User: I have a nanobody design against an XdhC-CoxI domain-containing protein from the Terrabacteria group.

Target sequence: MDQMQLIKRTLDIRKGGEKAALATIIRTKGSTPRKTGSRMIVFPCGRVEGTIGGGCGEAEVIEEAFQVIQTNTPSQKRVDLTKGLFYEDGGICGGIMDVFIEPI

Starting design: EVQLQASGGGLVQPGGSLRLSCAASGITLDGIAMSWYRQAPGKQREVVATILDEKYAFYQDSVEGRFTISRDMAKNTVYLQMNSLKPEDTAVYFCNAFDIKHLGEEYWGQGTQVTVSS

The two are predicted to dock like this:
């Protein structure tokens, strides 16, 4: 999602009255599936737009996003993809990412 | 097979109350975001309320303070208590389950009609 698409999308969300959060990768260590600047929008229904991990580590970020939406307070989450993450189809999760999560 | 069965709709006067129920089968509600959506004639379907683990409950601004989402894990059922109903709440209401542990797994129930008419 490029910057202009993000701006338009966040404006549309605010106009629609639906609460949401924006997750942004702000730092990575090692070989992560996505790089700094990758974004994901999380809705309270659990739906997402965009990706920060291509399936890796996103559930942790989605849960933190619910807390951010509930409290209307930004948060930062460190996600360690080097342990406990599995793909059955041959995909590999790796690295560590710091994710900044803010209410929209 | 996952099935969501919504019920409890009906015709009610403004200011009245209704309680919607969504009984789930084939899935437990742990780690599942349960939502109520509504769709009025000629409008897009919109989320009304969502609950996850009784810890998180979210509401559309227009219903906050009037509607309460809750769940009963023993009955595997989600409820929407709708108070102080207004004509603008008239819509078909749908139950939705979204599995946040398995992104993209989403289930819909059949709609139940709510009509608020003076």
């Amino acid at each position: 999602m490029d910057q202009m698409q993000l701006i338009k999308r966040t404006l549309d969300i605010r106009k629609g009255g639906e609460k949401a959060a924006l997750a942004t990768i702000i730092r990575t260590k090692g070989s992560t599936p996505r790089k700094t600047g990758s974004r994901m929008i999380v809705f309270p229904c659990g739906r997402v737009e965009g990706t920060i991990g291509g399936g890796c580590g996103e559930a942790e970020v989605i849960e933190e996003a619910f807390q951010v939406i509930q409290t209307n307070t930004p948060s930062q989450k460190r996600v360690d993809l080097t342990k406990g993450l599995f793909y059955e189809d041959g995909g590999i999760c790796g690295g560590i990412m710091d994710v900044f999560i803010e209410p929209i | 097979e996952v099935q969501l069965q919504a019920s409890g709709g009906g015709l009610v006067q403004p200011g009245g109350s209704l309680r919607l129920s969504c009984a789930a089968s084939g899935i437990t509600l742990d780690g599942i975001a349960m939502s109520w959506y509504r769709q009025a004639p000629g409008k897009q379907r919109e989320v009304v309320a969502t609950i996850l683990d009784e810890k998180y409950a979210f509401y559309q601004d227009s219903v906050e303070g009037r509607f309460t989402i809750s769940r009963d894990m023993a009955k595997n059922t989600v409820y929407l208590q709708m108070n102080s109903l207004k004509p603008e709440d008239t819509a078909v209401y749908f139950c939705n389950a979204f599995d946040i542990k398995h992104l993209g797994e989403e289930y819909w129930g059949q709609g139940t009609q709510v009509t608020v008419s003076s």

How does it sit on the target?

Expert: The predictions give it no reliable placement. All structures and effects here are computed, with no binding measurements behind them. Numbering runs sequentially along each chain, without an antibody scheme. Each round's replacements are made in the nanobody and compared with the baseline, the best design so far.

User: In what direction, if any, would Ser35Gly with Tyr56Thr move binding?

Expert: Downward, by prediction. The pair removes a small polar side chain from CDR1 and an aromatic ring from CDR2. Neither design docks convincingly, so no contact explains the drop, and the start remains the baseline.

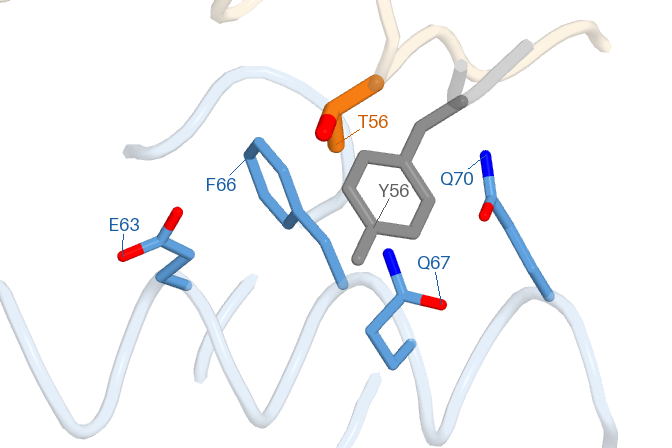
Tyr56Thr with target Glu63, Phe66, Gln67 and Gln70; in the close-ups, old side chains are gray, new ones orange and target residues blue. Dashes in these pictures mark polar contacts in a single prediction; the text counts only contacts that most of the models share.

User: If Ser35Ile were made alone, would you call the result a stronger or weaker binder?

Expert: Weaker, as modelled. A branched hydrophobic side chain replaces the CDR1 serine, and the nanobody still finds no definite position.

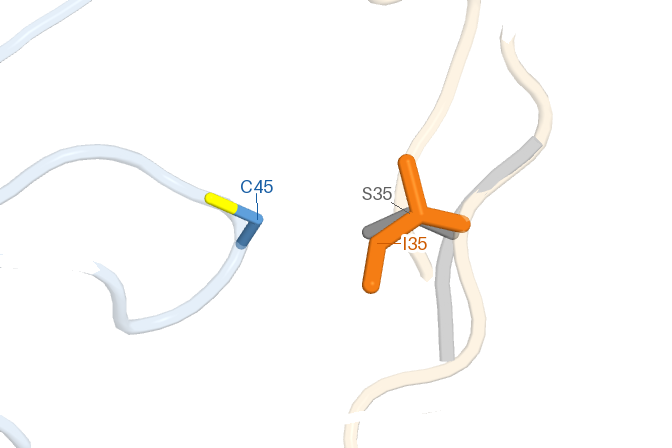
Ser35Ile with target Cys45.

User: Is binding lost with Phe58Pro and Tyr59Glu?

Expert: No, it is predicted to stay about level. CDR2 trades two rings for a backbone constraint and a negative charge. Matching a baseline with no clear binding mode says little, and neither replacement is kept.

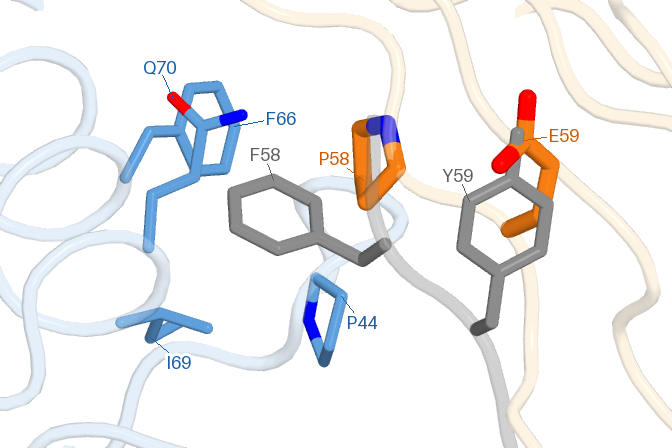
Phe58Pro and Tyr59Glu with target Pro44, Phe66, Ile69 and Gln70.

User: Does the Phe58Ser variant bind more tightly or more loosely than the baseline?

Expert: More loosely, in the prediction. Serine offers much less hydrophobic surface, but with the placement unresolved I cannot point to a lost contact.

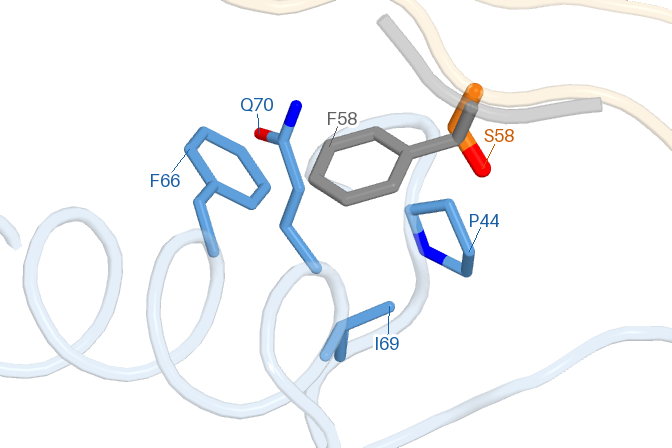
Phe58Ser with target Pro44, Phe66, Ile69 and Gln70.

User: Can I order Phe58Gly without worrying about losing binding?

Expert: No, predicted binding drops. Glycine removes the side chain and allows the CDR2 backbone more freedom, though the uncertain structures cannot show whether either matters.

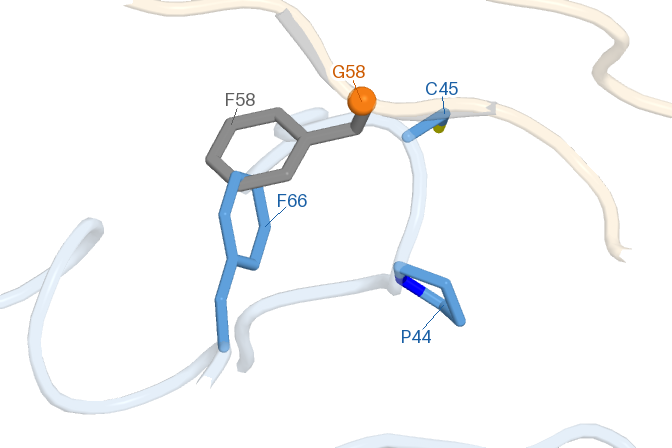
Phe58Gly with target Pro44, Cys45 and Phe66, the old binder laid onto the new pose.

User: Which way would Phe98Thr move binding?

Expert: Downward, as computed. This puts a short polar side chain in place of a large ring in CDR3. There is still no dependable interface from which to read a cause.

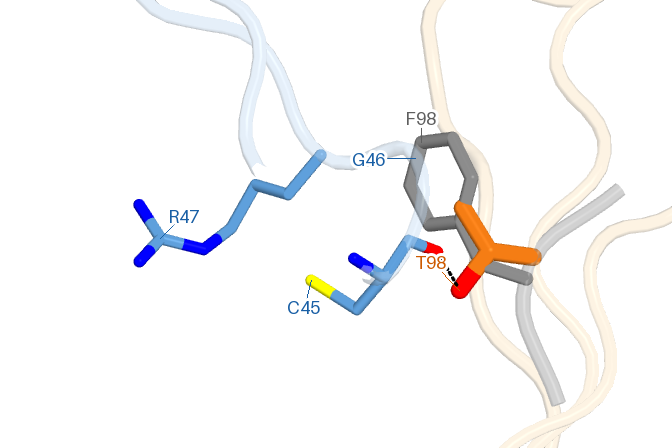
Phe98Thr with target Cys45, Gly46 and Arg47.

User: Would Ser35Met make a stronger or weaker binder?

Expert: A weaker one is predicted, again without a settled pose. Flexible methionine, like branched isoleucine, falls short of serine, which suggests that hydrophobic bulk at this CDR1 position is unhelpful.

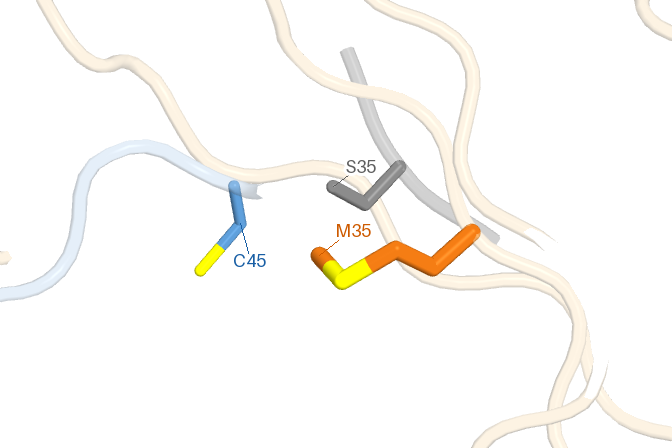
Ser35Met with target Cys45.

User: Is binding lost with Tyr56Glu and Phe58Trp?

Expert: Yes, modelled binding declines. CDR2 gains an acid at one position and a larger ring at the other. The docking stays uncertain, and their effects cannot be separated.

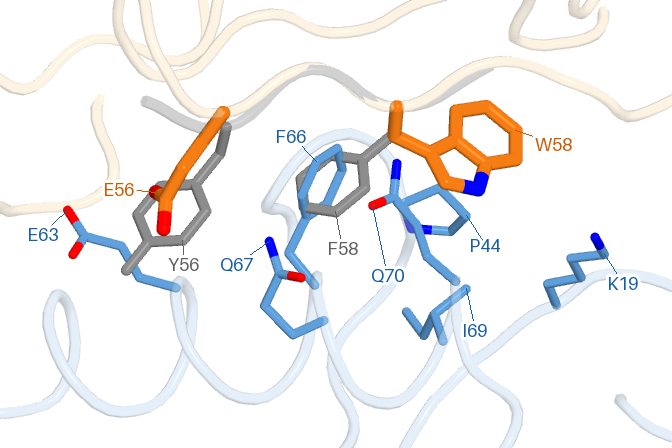
Tyr56Glu and Phe58Trp with target residues including Lys19, Pro44, Phe66 and Gln70, the old binder laid onto the new pose.

User: Does Tyr59Asp bind more tightly or more loosely?

Expert: More loosely, the prediction says. A short acid replaces a CDR2 ring, with no trustworthy contacts to explain the result. The baseline is still the starting design.

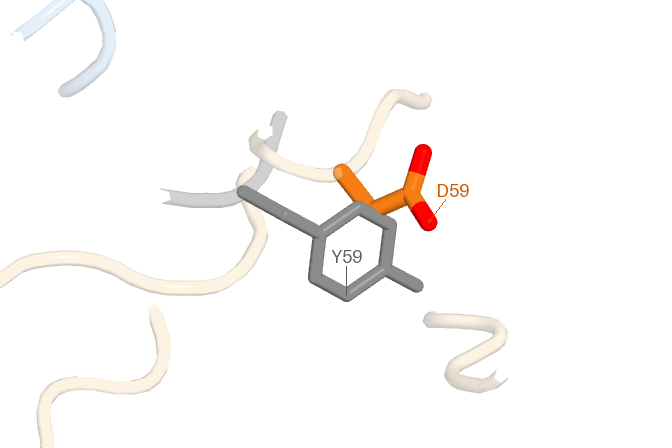
Tyr59Asp, with no target residue close enough to be drawn.

User: Can I order Asp30Gly with Ala57Ile without risking binding?

Expert: Going by the prediction, yes: binding should improve greatly, and this becomes the baseline. The nanobody now takes a defined position. In CDR2, the backbone of Ile57 hydrogen-bonds to Gln70 on a target helix, while Gly30 in CDR1 makes no lasting contact with the target.

Isoleucine's branched side chain may favor an extended backbone that presents this bond. Removing Asp30's charge or freeing CDR1 could also help, so neither replacement gets sole credit.

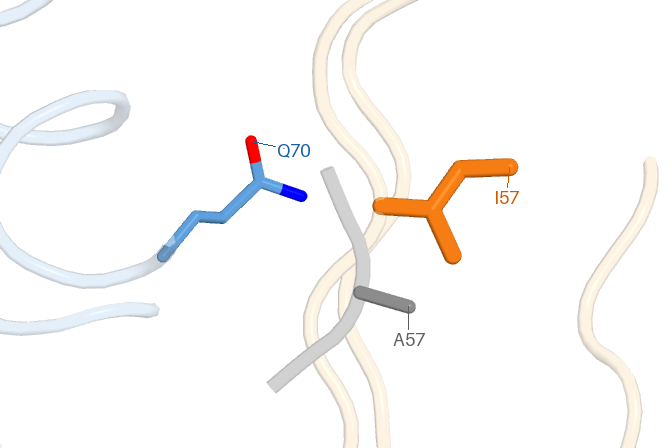
Ala57Ile with target Gln70.

User: In what direction would Tyr56Met move binding from there?

Expert: Downward, by prediction, so it is not kept. The binder's Tyr56 bridges two parts of the target: it hydrogen-bonds to the backbone of Pro44 in a loop, and lies against that proline and the helix residues Phe66 and Gln70. Methionine touches Phe66, Gln67 and Gln70 but gives up Pro44, plausibly because it lacks both the ring and the hydroxyl.

The neighbors shift too. Target Gln70's backbone bond passes from binder Ile57 to Lys55, and binder Phe58 leaves target Lys19 and meets Gln70. A new contact between binder Val47 and target Glu18 does not make up the difference.

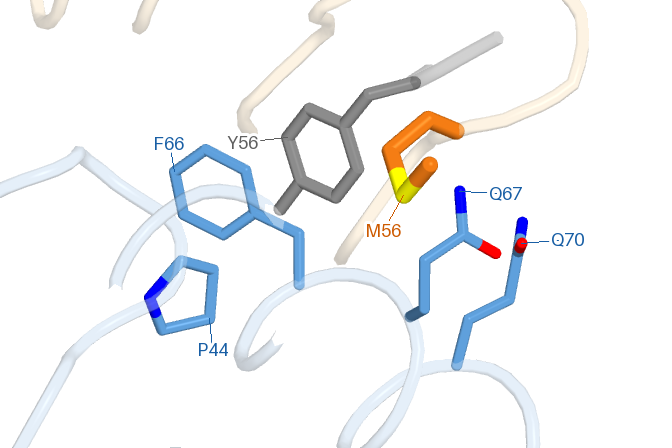
Tyr56Met with target Pro44, Phe66, Gln67 and Gln70.

User: Would Ala33Asp with Glu106Phe give a stronger or weaker binder?

Expert: Much weaker, as modelled, and the defined pose is lost. In the baseline, Ala33 in CDR1 grazes target Cys45, and Glu106 in CDR3 forms a salt bridge with target Arg47. Aspartate may put a charge where there is little room or water, and phenylalanine cannot form the salt bridge. Either could contribute, and both are dropped.

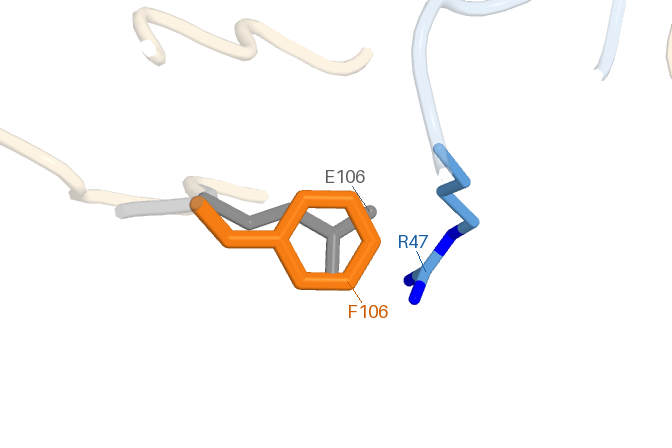
Glu106Phe with target Arg47, the variant laid onto the earlier design's pose.

User: Is binding lost with Ile57Tyr?

Expert: Yes, predicted binding declines, so isoleucine stays. The backbone hydrogen bond to target Gln70 survives, and the contacts do not explain the loss. An effect on the shape of CDR2 is one possibility.

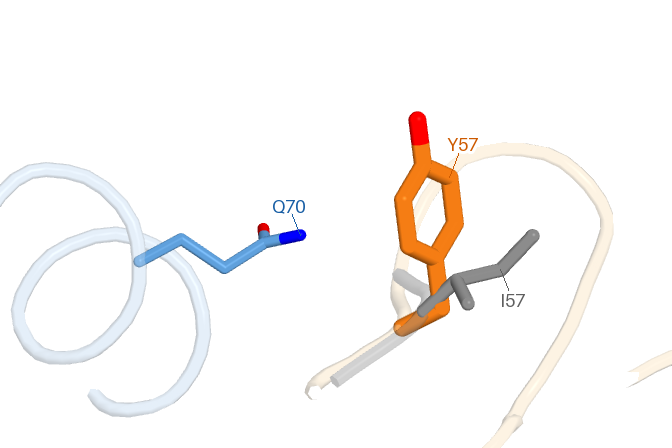
Ile57Tyr with target Gln70.

User: Does Tyr56His with Lys101Ile bind more tightly or more loosely?

Expert: Far more loosely, as computed, and the placement becomes unreliable. Histidine is shorter than tyrosine and may fail to span the target's Pro44 and Phe66. Lys101 in CDR3 only brushes target Ala59, but removing its charge near an acidic helix could matter too. The pair is set aside with the cause unresolved.

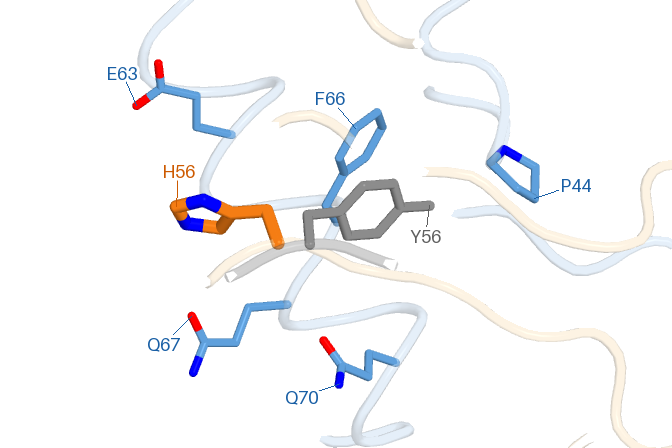
Tyr56His with target Pro44, Glu63, Phe66, Gln67 and Gln70.

User: Can I order Phe98Arg without worrying about losing binding?

Expert: Yes, as far as predictions go: a large gain is expected, making this the new baseline. Phenylalanine at this CDR3 position rests on Gly46 and Arg47 of a target strand. Arginine keeps both contacts and adds a hydrogen bond to the backbone of target Cys45. Its long chain with a hydrogen-bond donor at the tip probably suits this spot, whereas threonine, unhelpful in the starting design, has little reach.

Binder Leu52 also gains contact with target Glu63. The gain comes despite losing binder Phe58's contact with target Lys19 and binder Glu106's salt bridge to Arg47, so that bridge appears dispensable here.

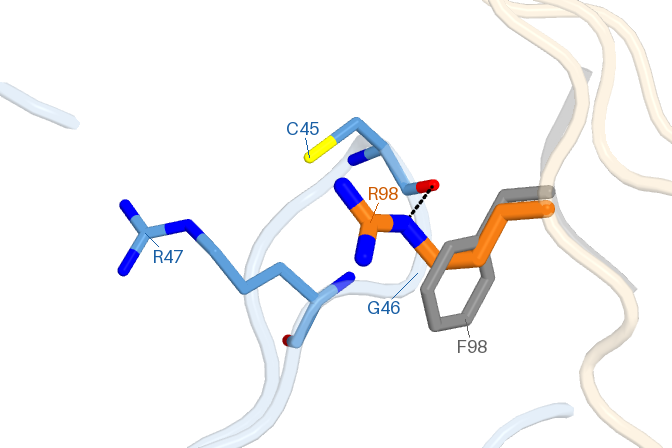
Phe98Arg with target Cys45, Gly46 and Arg47.

User: Which way, if any, would Leu103Asn move binding?

Expert: Neither way; predicted binding stays about the same. Leu103 in CDR3 leans on the target helix at Glu58 and Ile62, while the polar asparagine holds no consistent contact. That packing seems to contribute little, though the baseline keeps leucine.

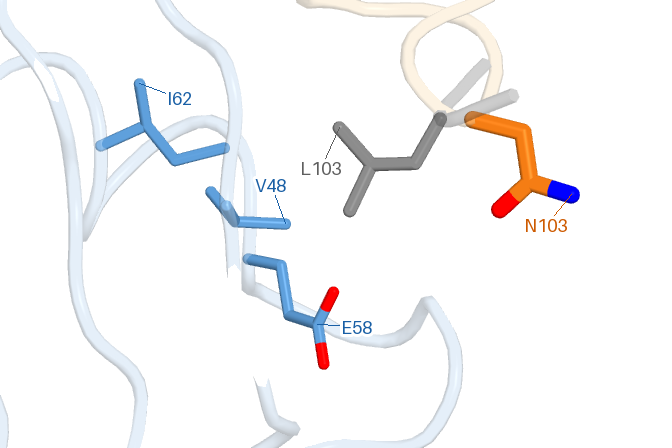
Leu103Asn with target Val48, Glu58 and Ile62.

User: Would Tyr56Phe with Phe58Thr make a stronger or weaker binder?

Expert: Much weaker, by prediction, so neither is carried forward. Without the hydroxyl, binder residue 56 loses its hydrogen bond to target Pro44 and its packing on Pro44 and Gln70, retaining only Phe66. Binder Thr58 still touches Pro44, and Thr50 now does as well. The broken bridge from loop to helix is a plausible cause, but the smaller side chain at 58 may share the blame.

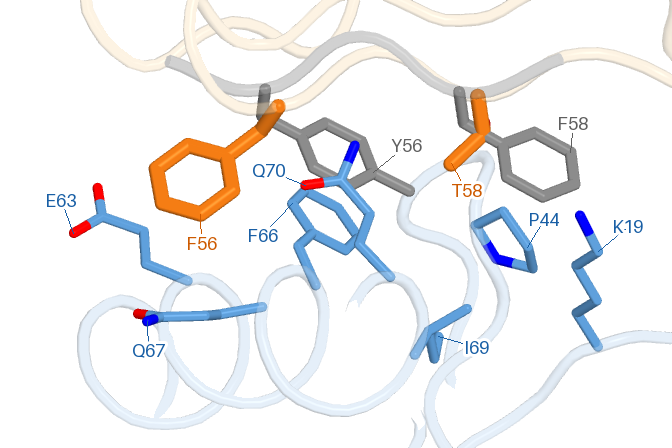
Tyr56Phe and Phe58Thr with target residues including Lys19, Pro44, Phe66 and Gln70.

User: Is binding lost with Leu52Phe?

Expert: No, predicted binding rises, and this becomes the baseline. Both side chains at this CDR2 position contact Glu63 and Phe66 on the target helix, but the ring probably covers that surface more fully and suits the aromatic Phe66. Elsewhere, binder Ile100 gains contact with Phe66 and binder Phe58 returns to target Lys19, suggesting a snugger overall fit.

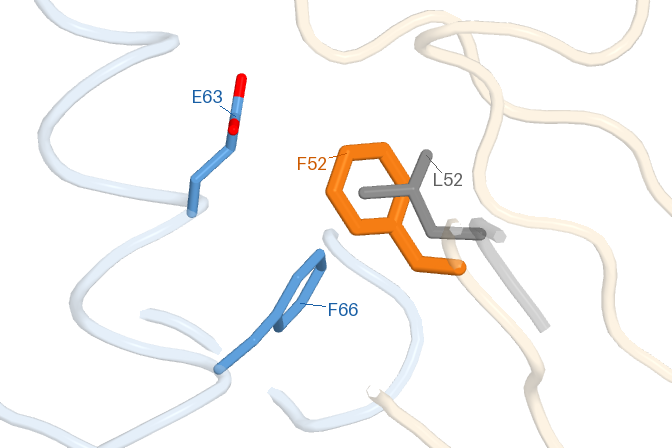
Leu52Phe with target Glu63 and Phe66.

User: Does Lys55Ser with Phe58Tyr bind more tightly or more loosely?

Expert: Neither; it is predicted to bind about as well, and the baseline stands. Binder Lys55 just reaches target Gln70, and serine only skims Gln67 and Gln70. Tyr58 lies against target Lys19 and Pro44 as phenylalanine does, with no new hydrogen bond. The nearly unchanged CDR2 contacts fit the level result.

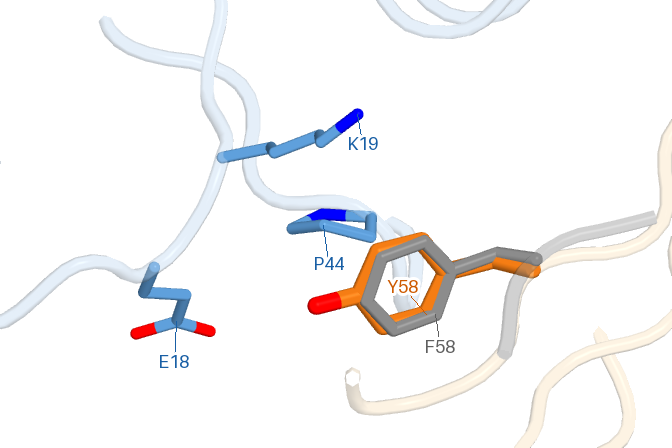
Phe58Tyr with target Glu18, Lys19 and Pro44.

User: Which design comes out best overall?

Expert: The one carrying Asp30Gly, Leu52Phe, Ala57Ile and Phe98Arg. It is predicted to bind far better than the start, with a confidently modelled interface.

Final design: EVQLQASGGGLVQPGGSLRLSCAASGITLGGIAMSWYRQAPGKQREVVATIFDEKYIFYQDSVEGRFTISRDMAKNTVYLQMNSLKPEDTAVYFCNARDIKHLGEEYWGQGTQVTVSS

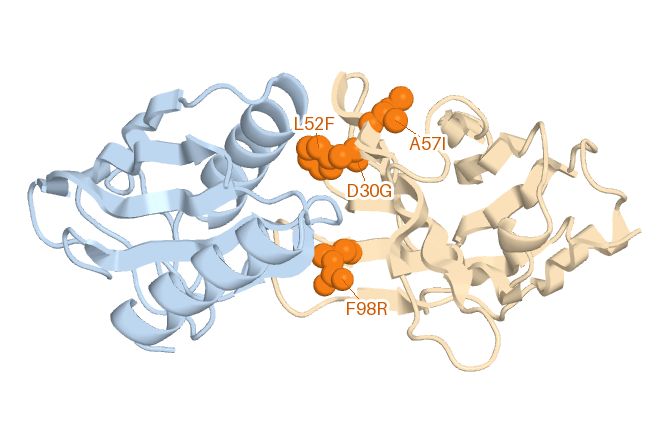
The whole final complex, with the target pale blue, the binder pale orange and the side chains that differ from the start as orange spheres.

User: What does this target want from a binder?

Expert: The predictions favor a binder that spans the target's helix face from Ile62 to Gln70 and the stretch from Pro44 to Arg47.

In CDR2, they favor tyrosine at 56, packing on target Pro44, Phe66 and Gln70 while hydrogen-bonding to the Pro44 backbone. They favor phenylalanine at 52, against target Glu63 and Phe66, and isoleucine over tyrosine at 57, whose backbone bonds to Gln70. That isoleucine arrives together with Gly30, so both are worth keeping. An aromatic ring at 58 covers target Lys19 and Pro44, while binder Thr50 rests on Cys45.

In CDR3, they favor a long hydrogen-bond donor, arginine, at 98, lying along target Gly46 and Arg47 and reaching the Cys45 backbone. Hydrophobic Ile100 adds packing on target Ile62 and Phe66. Binder positions 55 and 103 appear more forgiving.

They count against replacing Tyr56, since every variant without it fares worse, though only methionine is tested alone. They also disfavor Ala33Asp paired with Glu106Phe and, on weaker evidence from the poorly placed start, hydrophobic bulk at 35, serine or glycine at 58, aspartate at 59 and threonine at 98.